A nanobody against a Mucorineae WWE domain-containing protein

Target sequence: MAIQWVYANGSIWTIFDKNTQQQIEALWSKHTSGWIQSSSFRGPVFVDTTQMVLIADGYSCAIARRTT

Starting nanobody sequence: QVQLVESGGGLVQAGGSLRLSCAASGSISVVEDMGWYRQAPGKQRDFLAVIEKDGDTMYADSVKGRFTISRDNAKNTAYLQMNSLKVEDTAVYYCAALGRSRGYKLYWGQGTQVTVSS

Computed backbone of the complex, before any changes:
């Protein structure tokens, strides 16, 4: 069973880079929300693991945890 | 709701310093983190710094070592000390507050212009 983190990128789900997925998984497993630095984004973003959204510099997008 | 009012912007020479202030009002009990972003003409809004309620900070690499964020929780105010200013720091600077109720939401101020002349 593999864990994959994705975000809503327009009308499709896009897989986060590996480092970002590891940071989100760490937050999720501790049941915490927090700021992360991700190379997929222009700077730090806030991950809300309660509402399963990512909050950036003026927008938010849904995130999801998938098991395969 | 949370309202944010920035002050302290203006015109400054390159190499100079400027201190911005951001006062929060309204439903301030929901405010956890406070931060600063900026938007230069023709560019997207960029993260600069955030300070958590306990004083922990995070900075964008582009301003690390030159900018310092601080807060006064009793006054519900965040500050951005900007040193060694460069022309590329010219932008509208926005205060942000991360509020928590059932989920998280960013609240924004109106922005304050900072112009760095050479």
């Amino acid at each position: 069973m593999a864990i994959q983190w994705v975000y809503a990128n327009g009308s499709i789900w896009t897989i986060f880079d590996k480092n970002t997925q590891q940071q989100i998984e760490a937050l999720w497993s501790k049941h915490t929300s927090g700021w992360i630095q991700s190379s997929s984004f222009r700077g730090p973003v806030f991950v809300d693991t309660t509402q399963m959204v990512l909050i950036a510099d003026g927008y938010s997008c849904a995130i999801a945890r998938r098991t395969t | 709701q949370v309202q944010l009012v920035e002050s302290g912007g203006g015109l400054v020479q390159a190499g100079g310093s400027l201190r911005l202030s951001c006062a929060a009002s309204g439903s301030i009990s929901v405010v956890e983190d406070m931060g600063w972003y900026r938007q230069a003409p023709g560019k997207q809004r960029d993260f600069l710094a955030v300070i958590e309620k306990d004083g922990d900070t995070m900075y964008a690499d582009s301003v690390k070592g030159r900018f310092t964020i601080s807060r006064d929780n009793a006054k519900n105010t965040a500050y951005l000390q900007m040193n060694s200013l460069k022309v590329e720091d010219t932008a509208v600077y926005y205060c942000a507050a991360l509020g928590r109720s059932r989920g998280y939401k960013l609240y924004w101020g109106q922005g304050t212009q900072v112009t760095v002349s050479s």

The site comprised the target's strand residues Trp35, Phe46, Asp48 and Ile55, with loop residues including Ser33, Arg42, Pro44, Gln51 and Asp57. The binder met it with both its CDR loops and its framework. Numbering is sequential along each chain, not by an antibody scheme. All structures and binding outcomes here were computed, and none was measured. Each candidate was built on the baseline, the best design up to that point.

Candidate 1. D33S, Y104F and K105L came together. The binder's Asp33 had hydrogen-bonded to target Trp35, and Lys105 had grazed target Ile55. Tyr104 had rested against target Ser33, Phe46 and Asp48, with a backbone hydrogen bond to Asp48. Once these replacements were introduced, the predicted interaction weakened sharply. No reliable pose emerged, and no single replacement could be blamed.

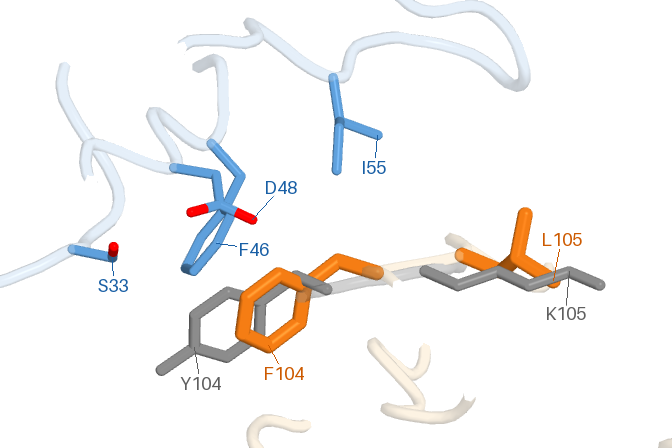
Y104F and K105L near target Ser33, Phe46, Asp48 and Ile55, with old side chains gray, new ones orange and target residues blue. In every panel, a dashed line is a polar contact in that particular model; the text follows the consensus of the predictions, so the two can differ.

Candidate 2. D33F alone exchanged the CDR1 hydrogen-bond partner of target Trp35 for an aromatic ring. Due to this replacement, the modelled interaction was severely undermined, leaving no dependable pose. Phenylalanine is bulky and lacks the carboxylate that can accept a bond from an indole NH, and either difference may have mattered.

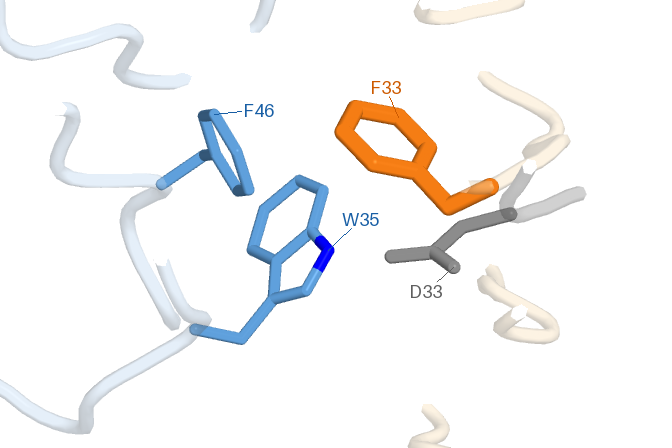
D33F beside target Trp35 and Phe46.

Candidate 3. V50D, L98V and L106A altered three hydrophobic contacts: Val50 with target Trp35, Leu98 with target Trp35 and Phe46, and Leu106 with target Ile55. At first look, the set seemed to hurt predicted binding badly. The binder could not be placed with confidence. Adding a charge while shortening both leucines probably left this nonpolar patch poorly covered.

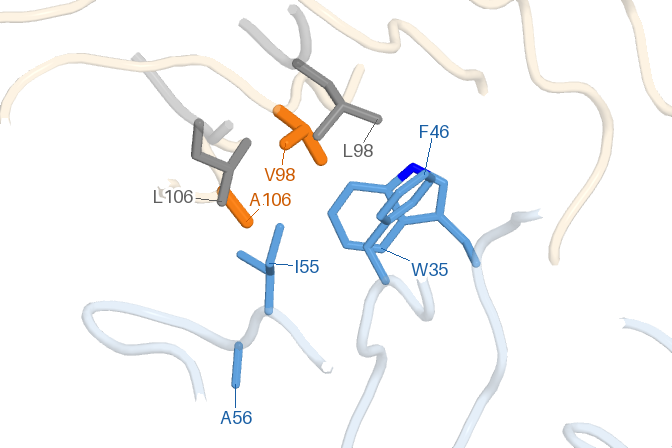
L98V and L106A with target Trp35, Phe46, Ile55 and Ala56.

Candidate 4. M58E, L98H and G103D were combined. Met58 had lain against target Trp35 and Pro44, Leu98 against target Trp35 and Phe46, and Gly103 just within reach of target Asp48 and Gln51. Predicted affinity turned out far lower, with no trustworthy pose. Burying polar groups against rings, or bringing an acid near target Asp48, could each have been costly.

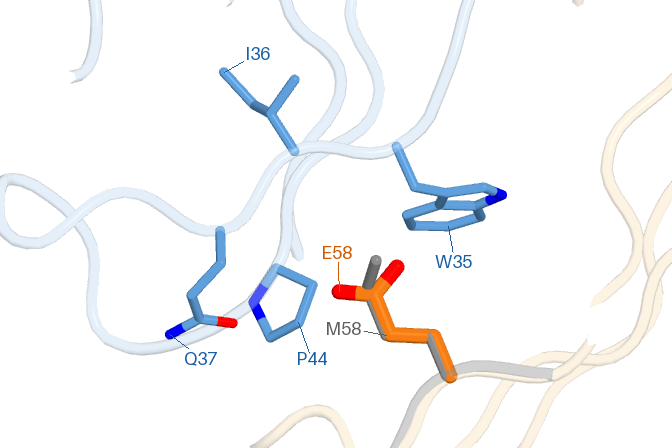
M58E, overlaid on the baseline pose, near target Trp35, Gln37 and Pro44.

Candidate 5. K105R changed a CDR3 lysine that only brushed target Ile55. Once it was introduced, the predicted interaction persisted essentially unaltered. Arginine kept the charge and the same marginal contact, and the starting design remained the baseline.

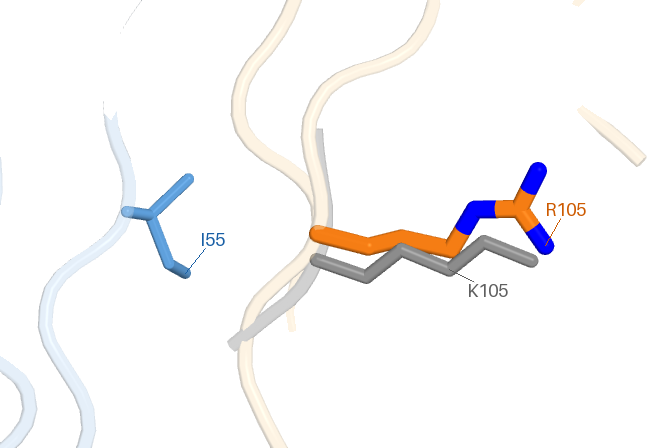
K105R near target Ile55.

Candidate 6. L106M replaced the CDR3 leucine that sat against target Ile55. Due to this replacement, the modelled interaction was reinforced. Methionine touched both Ile55 and Trp35 on the target, probably because its longer, flexible chain could reach further while remaining nonpolar. This became the baseline.

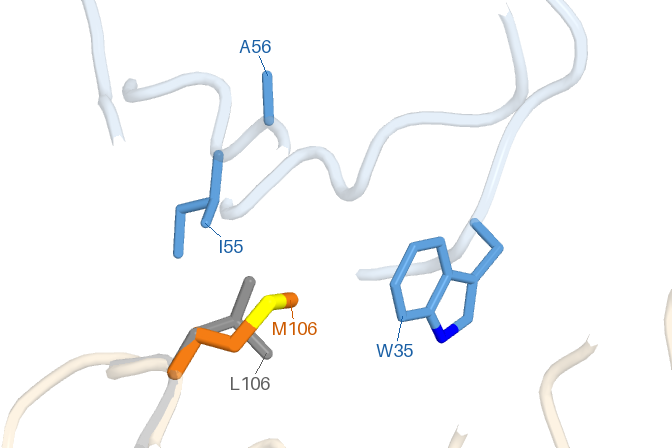
L106M with target Trp35, Ile55 and Ala56.

Candidate 7. V30G, V50L and E52K came together. Val30 had no consistent target contact, while in CDR2 Val50 leaned on target Trp35 and Glu52 skimmed it. On a quick reading, the set seemed to help predicted binding. Leu50 reached target Pro44 as well as Trp35, whereas Gly30 stayed uninvolved and Lys52 marginal. The binder's Arg45 gained a salt bridge to target Asp57, and Leu98 showed contact with target Trp35 again. Phe47 and Met58 left that tryptophan, and Met106 left target Ile55. Fuller packing by leucine was a plausible cause, though never isolated. All three replacements were carried forward.

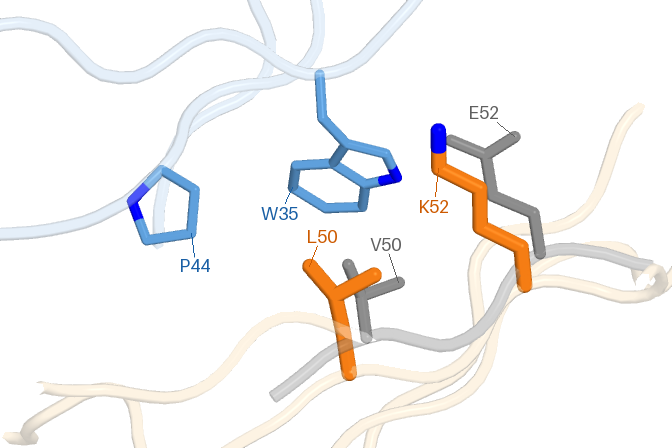
V50L and E52K near target Trp35 and Pro44.

Candidate 8. V31I in CDR1 joined G99A and R100K in CDR3, all at positions without a lasting target contact. Predicted affinity turned out higher. The new residues made no steady contact either, so the contacts did not explain the gain, although alanine may have stiffened the loop. This became the baseline.

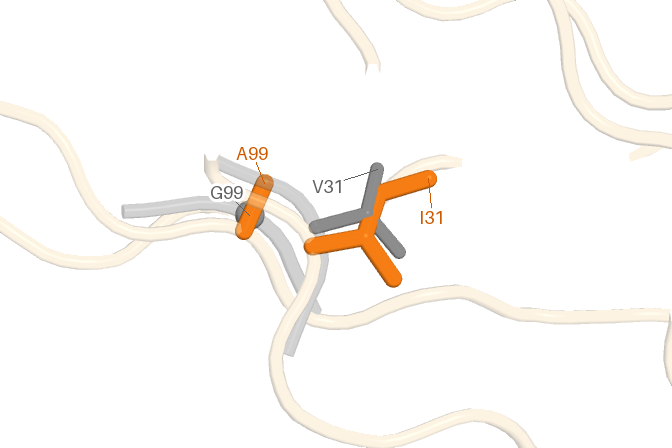
V31I and G99A, with no target residue close enough to be drawn.

Candidate 9. D33N, R102Q and G103W were combined. Asp33 had both bonded to and pressed against target Trp35, Arg102 had grazed target Gln51, and Gly103 had grazed target Asp48 and Gln51. Once they were introduced, the predicted interaction weakened greatly. Asn33 kept the Trp35 contacts, Gln102 disengaged, and Trp103 settled on target Gln51. The binder's Arg45 lost its packing and salt bridge with target Asp57, and Tyr104 lost its backbone bond to target Asp48. The bulky tryptophan may have shifted the binder, but its effect was not separated from the others.

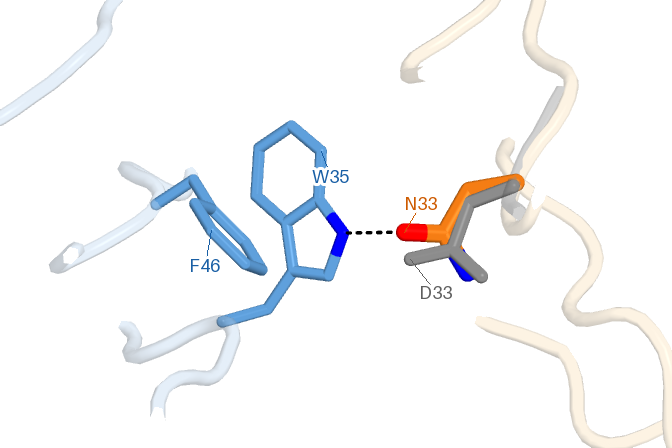
D33N beside target Trp35 and Phe46.

Candidate 10. Y104S removed the CDR3 ring that spanned target Ser33, Phe46 and Asp48. Due to this replacement, the modelled interaction was undermined. Serine lost target Ser33 but kept the other contacts and added a hydrogen bond to Asp48, while the binder's Lys100 reached target Phe46. These additions apparently could not make up for the ring's broad surface.

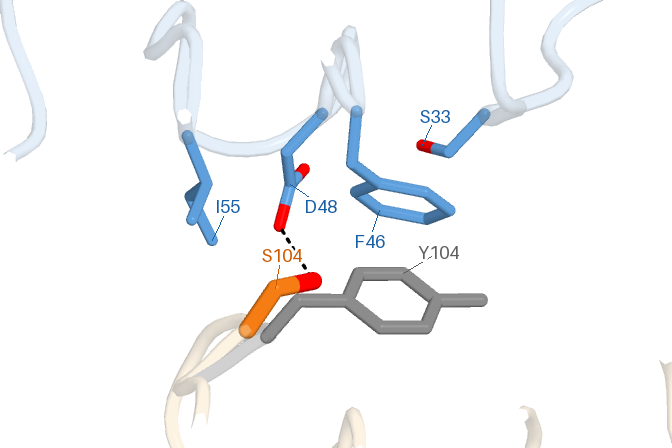
Y104S with target Ser33, Phe46, Asp48 and Ile55.

Candidate 11. R102G, G103Y and K105R changed residues that lightly touched the target, at Gln51, at Asp48 and Gln51, and at Ile55, respectively. At a glance, the set seemed neutral for predicted binding. The new residues stayed peripheral, though Tyr104 lost target Ser33 and its backbone bond to target Asp48. This edge appeared tolerant, and the baseline stood.

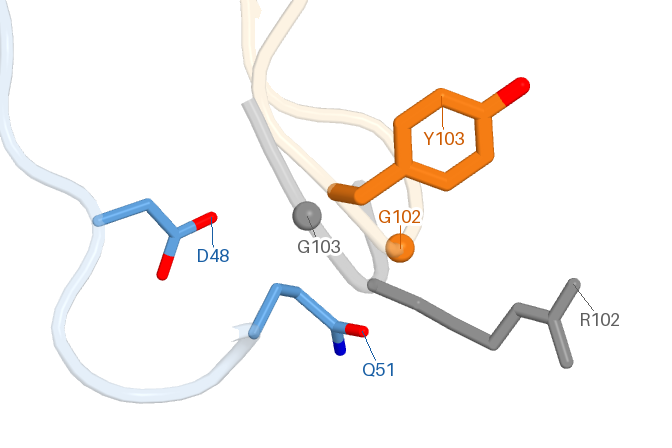
G103Y and R102G near target Asp48 and Gln51.

Candidate 12. L98Y, R102P and Y104Q altered both of the CDR3 residues covering target Phe46, along with the arginine skirting target Gln51. Predicted affinity turned out much lower, and no convincing pose was found. Crowding at position 98, a proline-constrained backbone and loss of the ring at 104 were all possible causes.

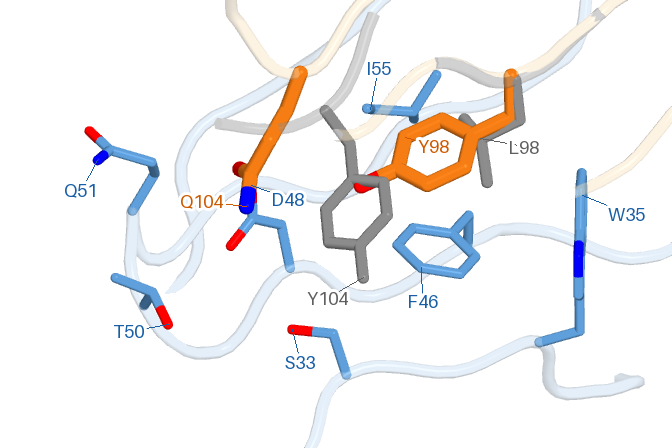
Y104Q and L98Y, overlaid on the baseline pose, near target Ser33, Trp35, Phe46 and Asp48.

Candidate 13. L50E, L98F and Y104F changed the leucines against target Trp35 and the tyrosine that shared target Phe46 with Leu98. Once they were introduced, the predicted interaction weakened drastically, and the pose became uncertain. A charge against the tryptophan or an oversized residue at 98 seemed likelier causes than the missing hydroxyl.

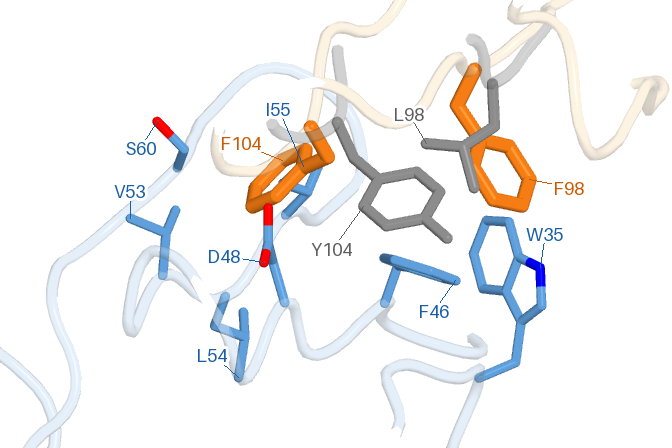
Y104F and L98F, overlaid on the baseline pose, near target Trp35, Phe46, Asp48 and Ile55.

Candidate 14. K105R was tried alone again, now on the newer baseline, where Lys105 still skimmed target Ile55. The modelled interaction was undisturbed by it. Arginine made the same faint contact, suggesting that either basic residue served, and lysine was retained.

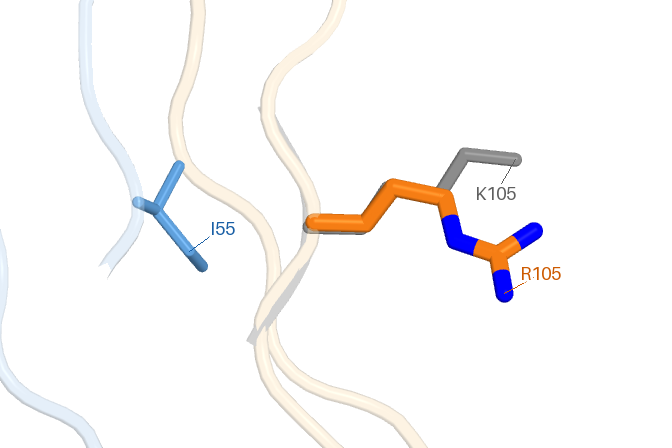
K105R beside target Ile55.

Candidate 15. D33E, L98I and G103H altered the aspartate bonded to target Trp35, the leucine on target Trp35 and Phe46, and the glycine near target Asp48 and Gln51. On first inspection, the set seemed to hurt predicted binding severely. No credible pose remained. The first two replacements preserved chemistry, hinting that length and branching mattered, although the histidine could also have contributed.

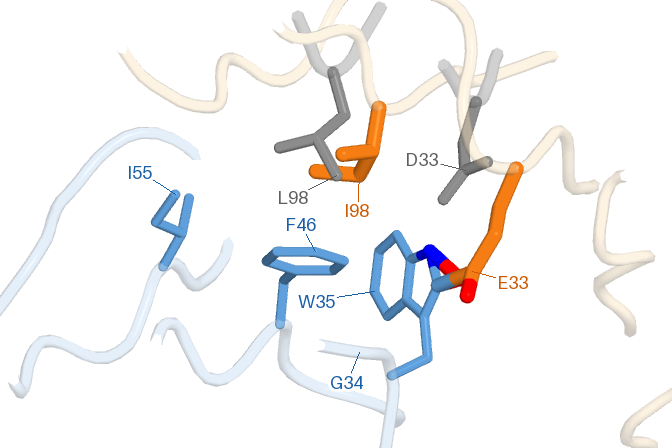
L98I and D33E with target Trp35, Phe46 and Ile55.

Candidate 16. D33F was repeated on this baseline, where Asp33 both packed against and bonded to target Trp35. Predicted affinity turned out far lower, again without a reliable pose. The gains elsewhere evidently could not compensate for a large nonpolar ring at this position.

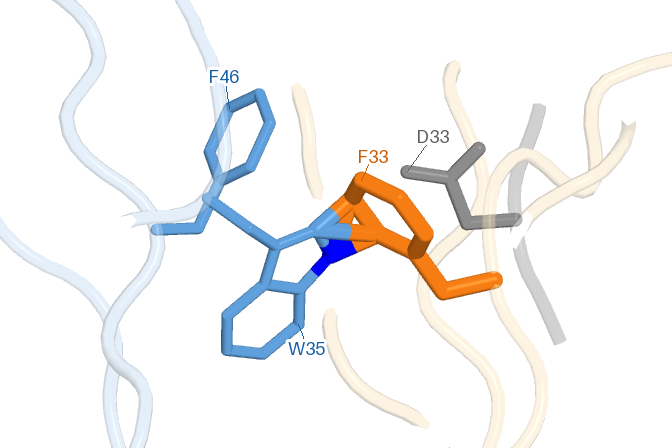
D33F near target Trp35 and Phe46.

Candidate 17. L50V, Y104F and M106E changed the leucine and methionine on target Trp35 and the tyrosine across target Ser33, Phe46 and Asp48. Once they were introduced, the predicted interaction weakened. Val50 still touched the tryptophan, and Phe104 kept all the tyrosine's contacts. Glu106 left the tryptophan for target Ile55 and a hydrogen bond to the target's Gly58 backbone. Elsewhere, binder Met58 regained target Trp35, Trp108 reached target Gly58, and Tyr37 lost target Asp57. Thinner hydrophobic cover from positions 50 and 106 was the likeliest explanation.

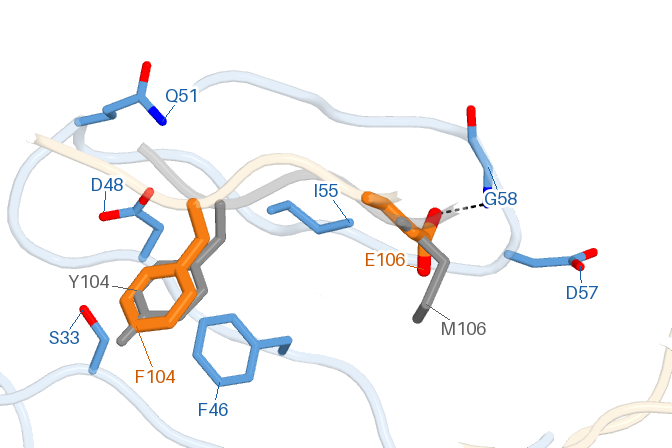
Y104F and M106E with target Ser33, Phe46, Asp48, Ile55 and Gly58.

Candidate 18. L50R, L98Y and G103Y replaced both leucines on target Trp35 and the glycine bordering target Asp48 and Gln51. Due to these replacements, the modelled interaction was badly undermined, with no well-defined pose. Two larger, more polar side chains probably could not fit where the leucines had sat.

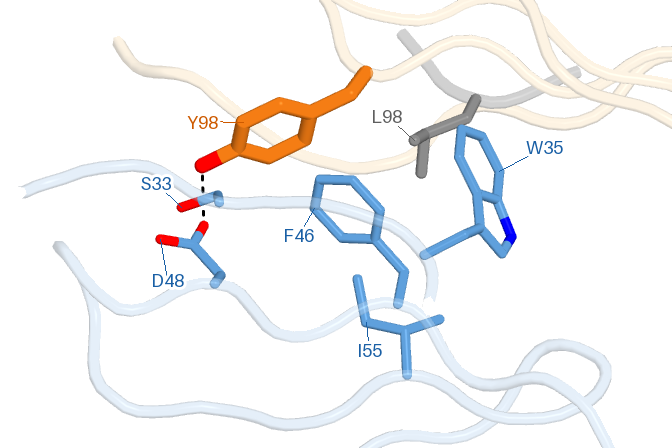
L98Y near target Trp35, Phe46 and Ile55.

Candidate 19. G103Y alone enlarged the residue that brushed target Asp48 and Gln51. On a quick pass, it seemed neutral for predicted binding. Tyr103 lay against target Gln51, while Tyr104 lost target Ser33 and its backbone bond to target Asp48. Gain and loss may have cancelled, and the replacement was not kept. The result also pointed toward the leucine replacements as the problem in candidate 18.

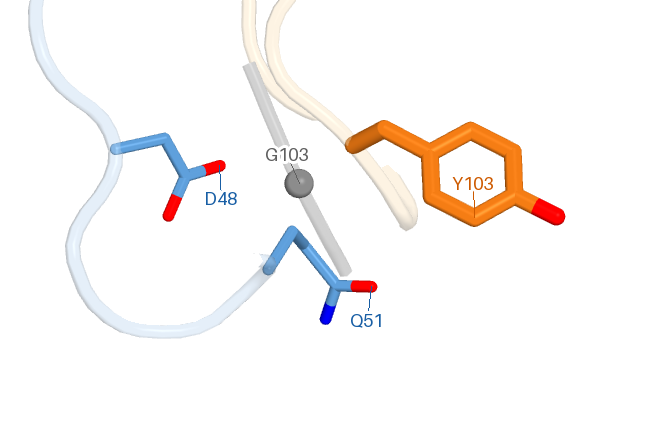
G103Y near target Asp48 and Gln51.

The best design overall was candidate 8, carrying V30G, V31I, V50L, E52K, G99A, R100K and L106M. It had a confidently modelled interface and was predicted to bind far better than the starting design.

Final sequence: QVQLVESGGGLVQAGGSLRLSCAASGSISGIEDMGWYRQAPGKQRDFLALIKKDGDTMYADSVKGRFTISRDNAKNTAYLQMNSLKVEDTAVYYCAALAKSRGYKMYWGQGTQVTVSS

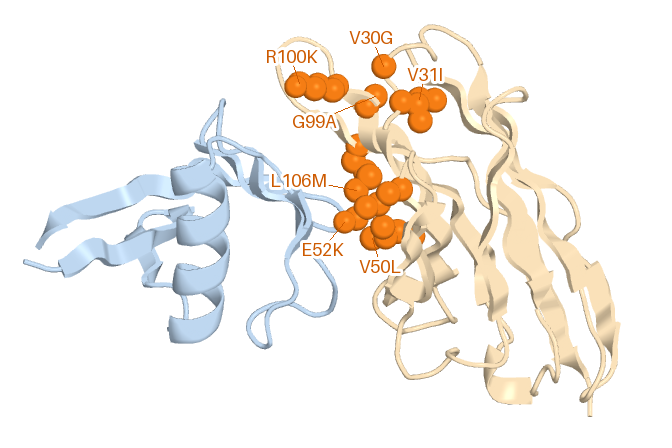
The whole final complex, with the target pale blue, the binder pale orange and side chains that differ from the start as orange spheres.

The predictions favored flexible, nonpolar cover around the target's Trp35 and Phe46, supplied by the binder's Leu50, Leu98 and Met106. They also favored aspartate at binder position 33, hydrogen-bonded to that tryptophan, and an aromatic ring at 104 across target Ser33, Phe46 and Asp48. The framework completed the interface, although only Met58 nearby in CDR2 was ever varied: Gln44, Arg45 and Asp46 engaged target Arg42, Tyr37, Arg45 and Trp108 met target Asp57, and Phe47 joined Met58 on target Pro44. Binder positions 102, 103 and 105 accepted some variation without predicted gain.

The predictions argued against phenylalanine at binder position 33 and serine at 104, both tested alone. Less directly, they disfavored charges at 50, 58 or 106 and any departure from Leu98, since every candidate with such a change fared worse, though always alongside other replacements.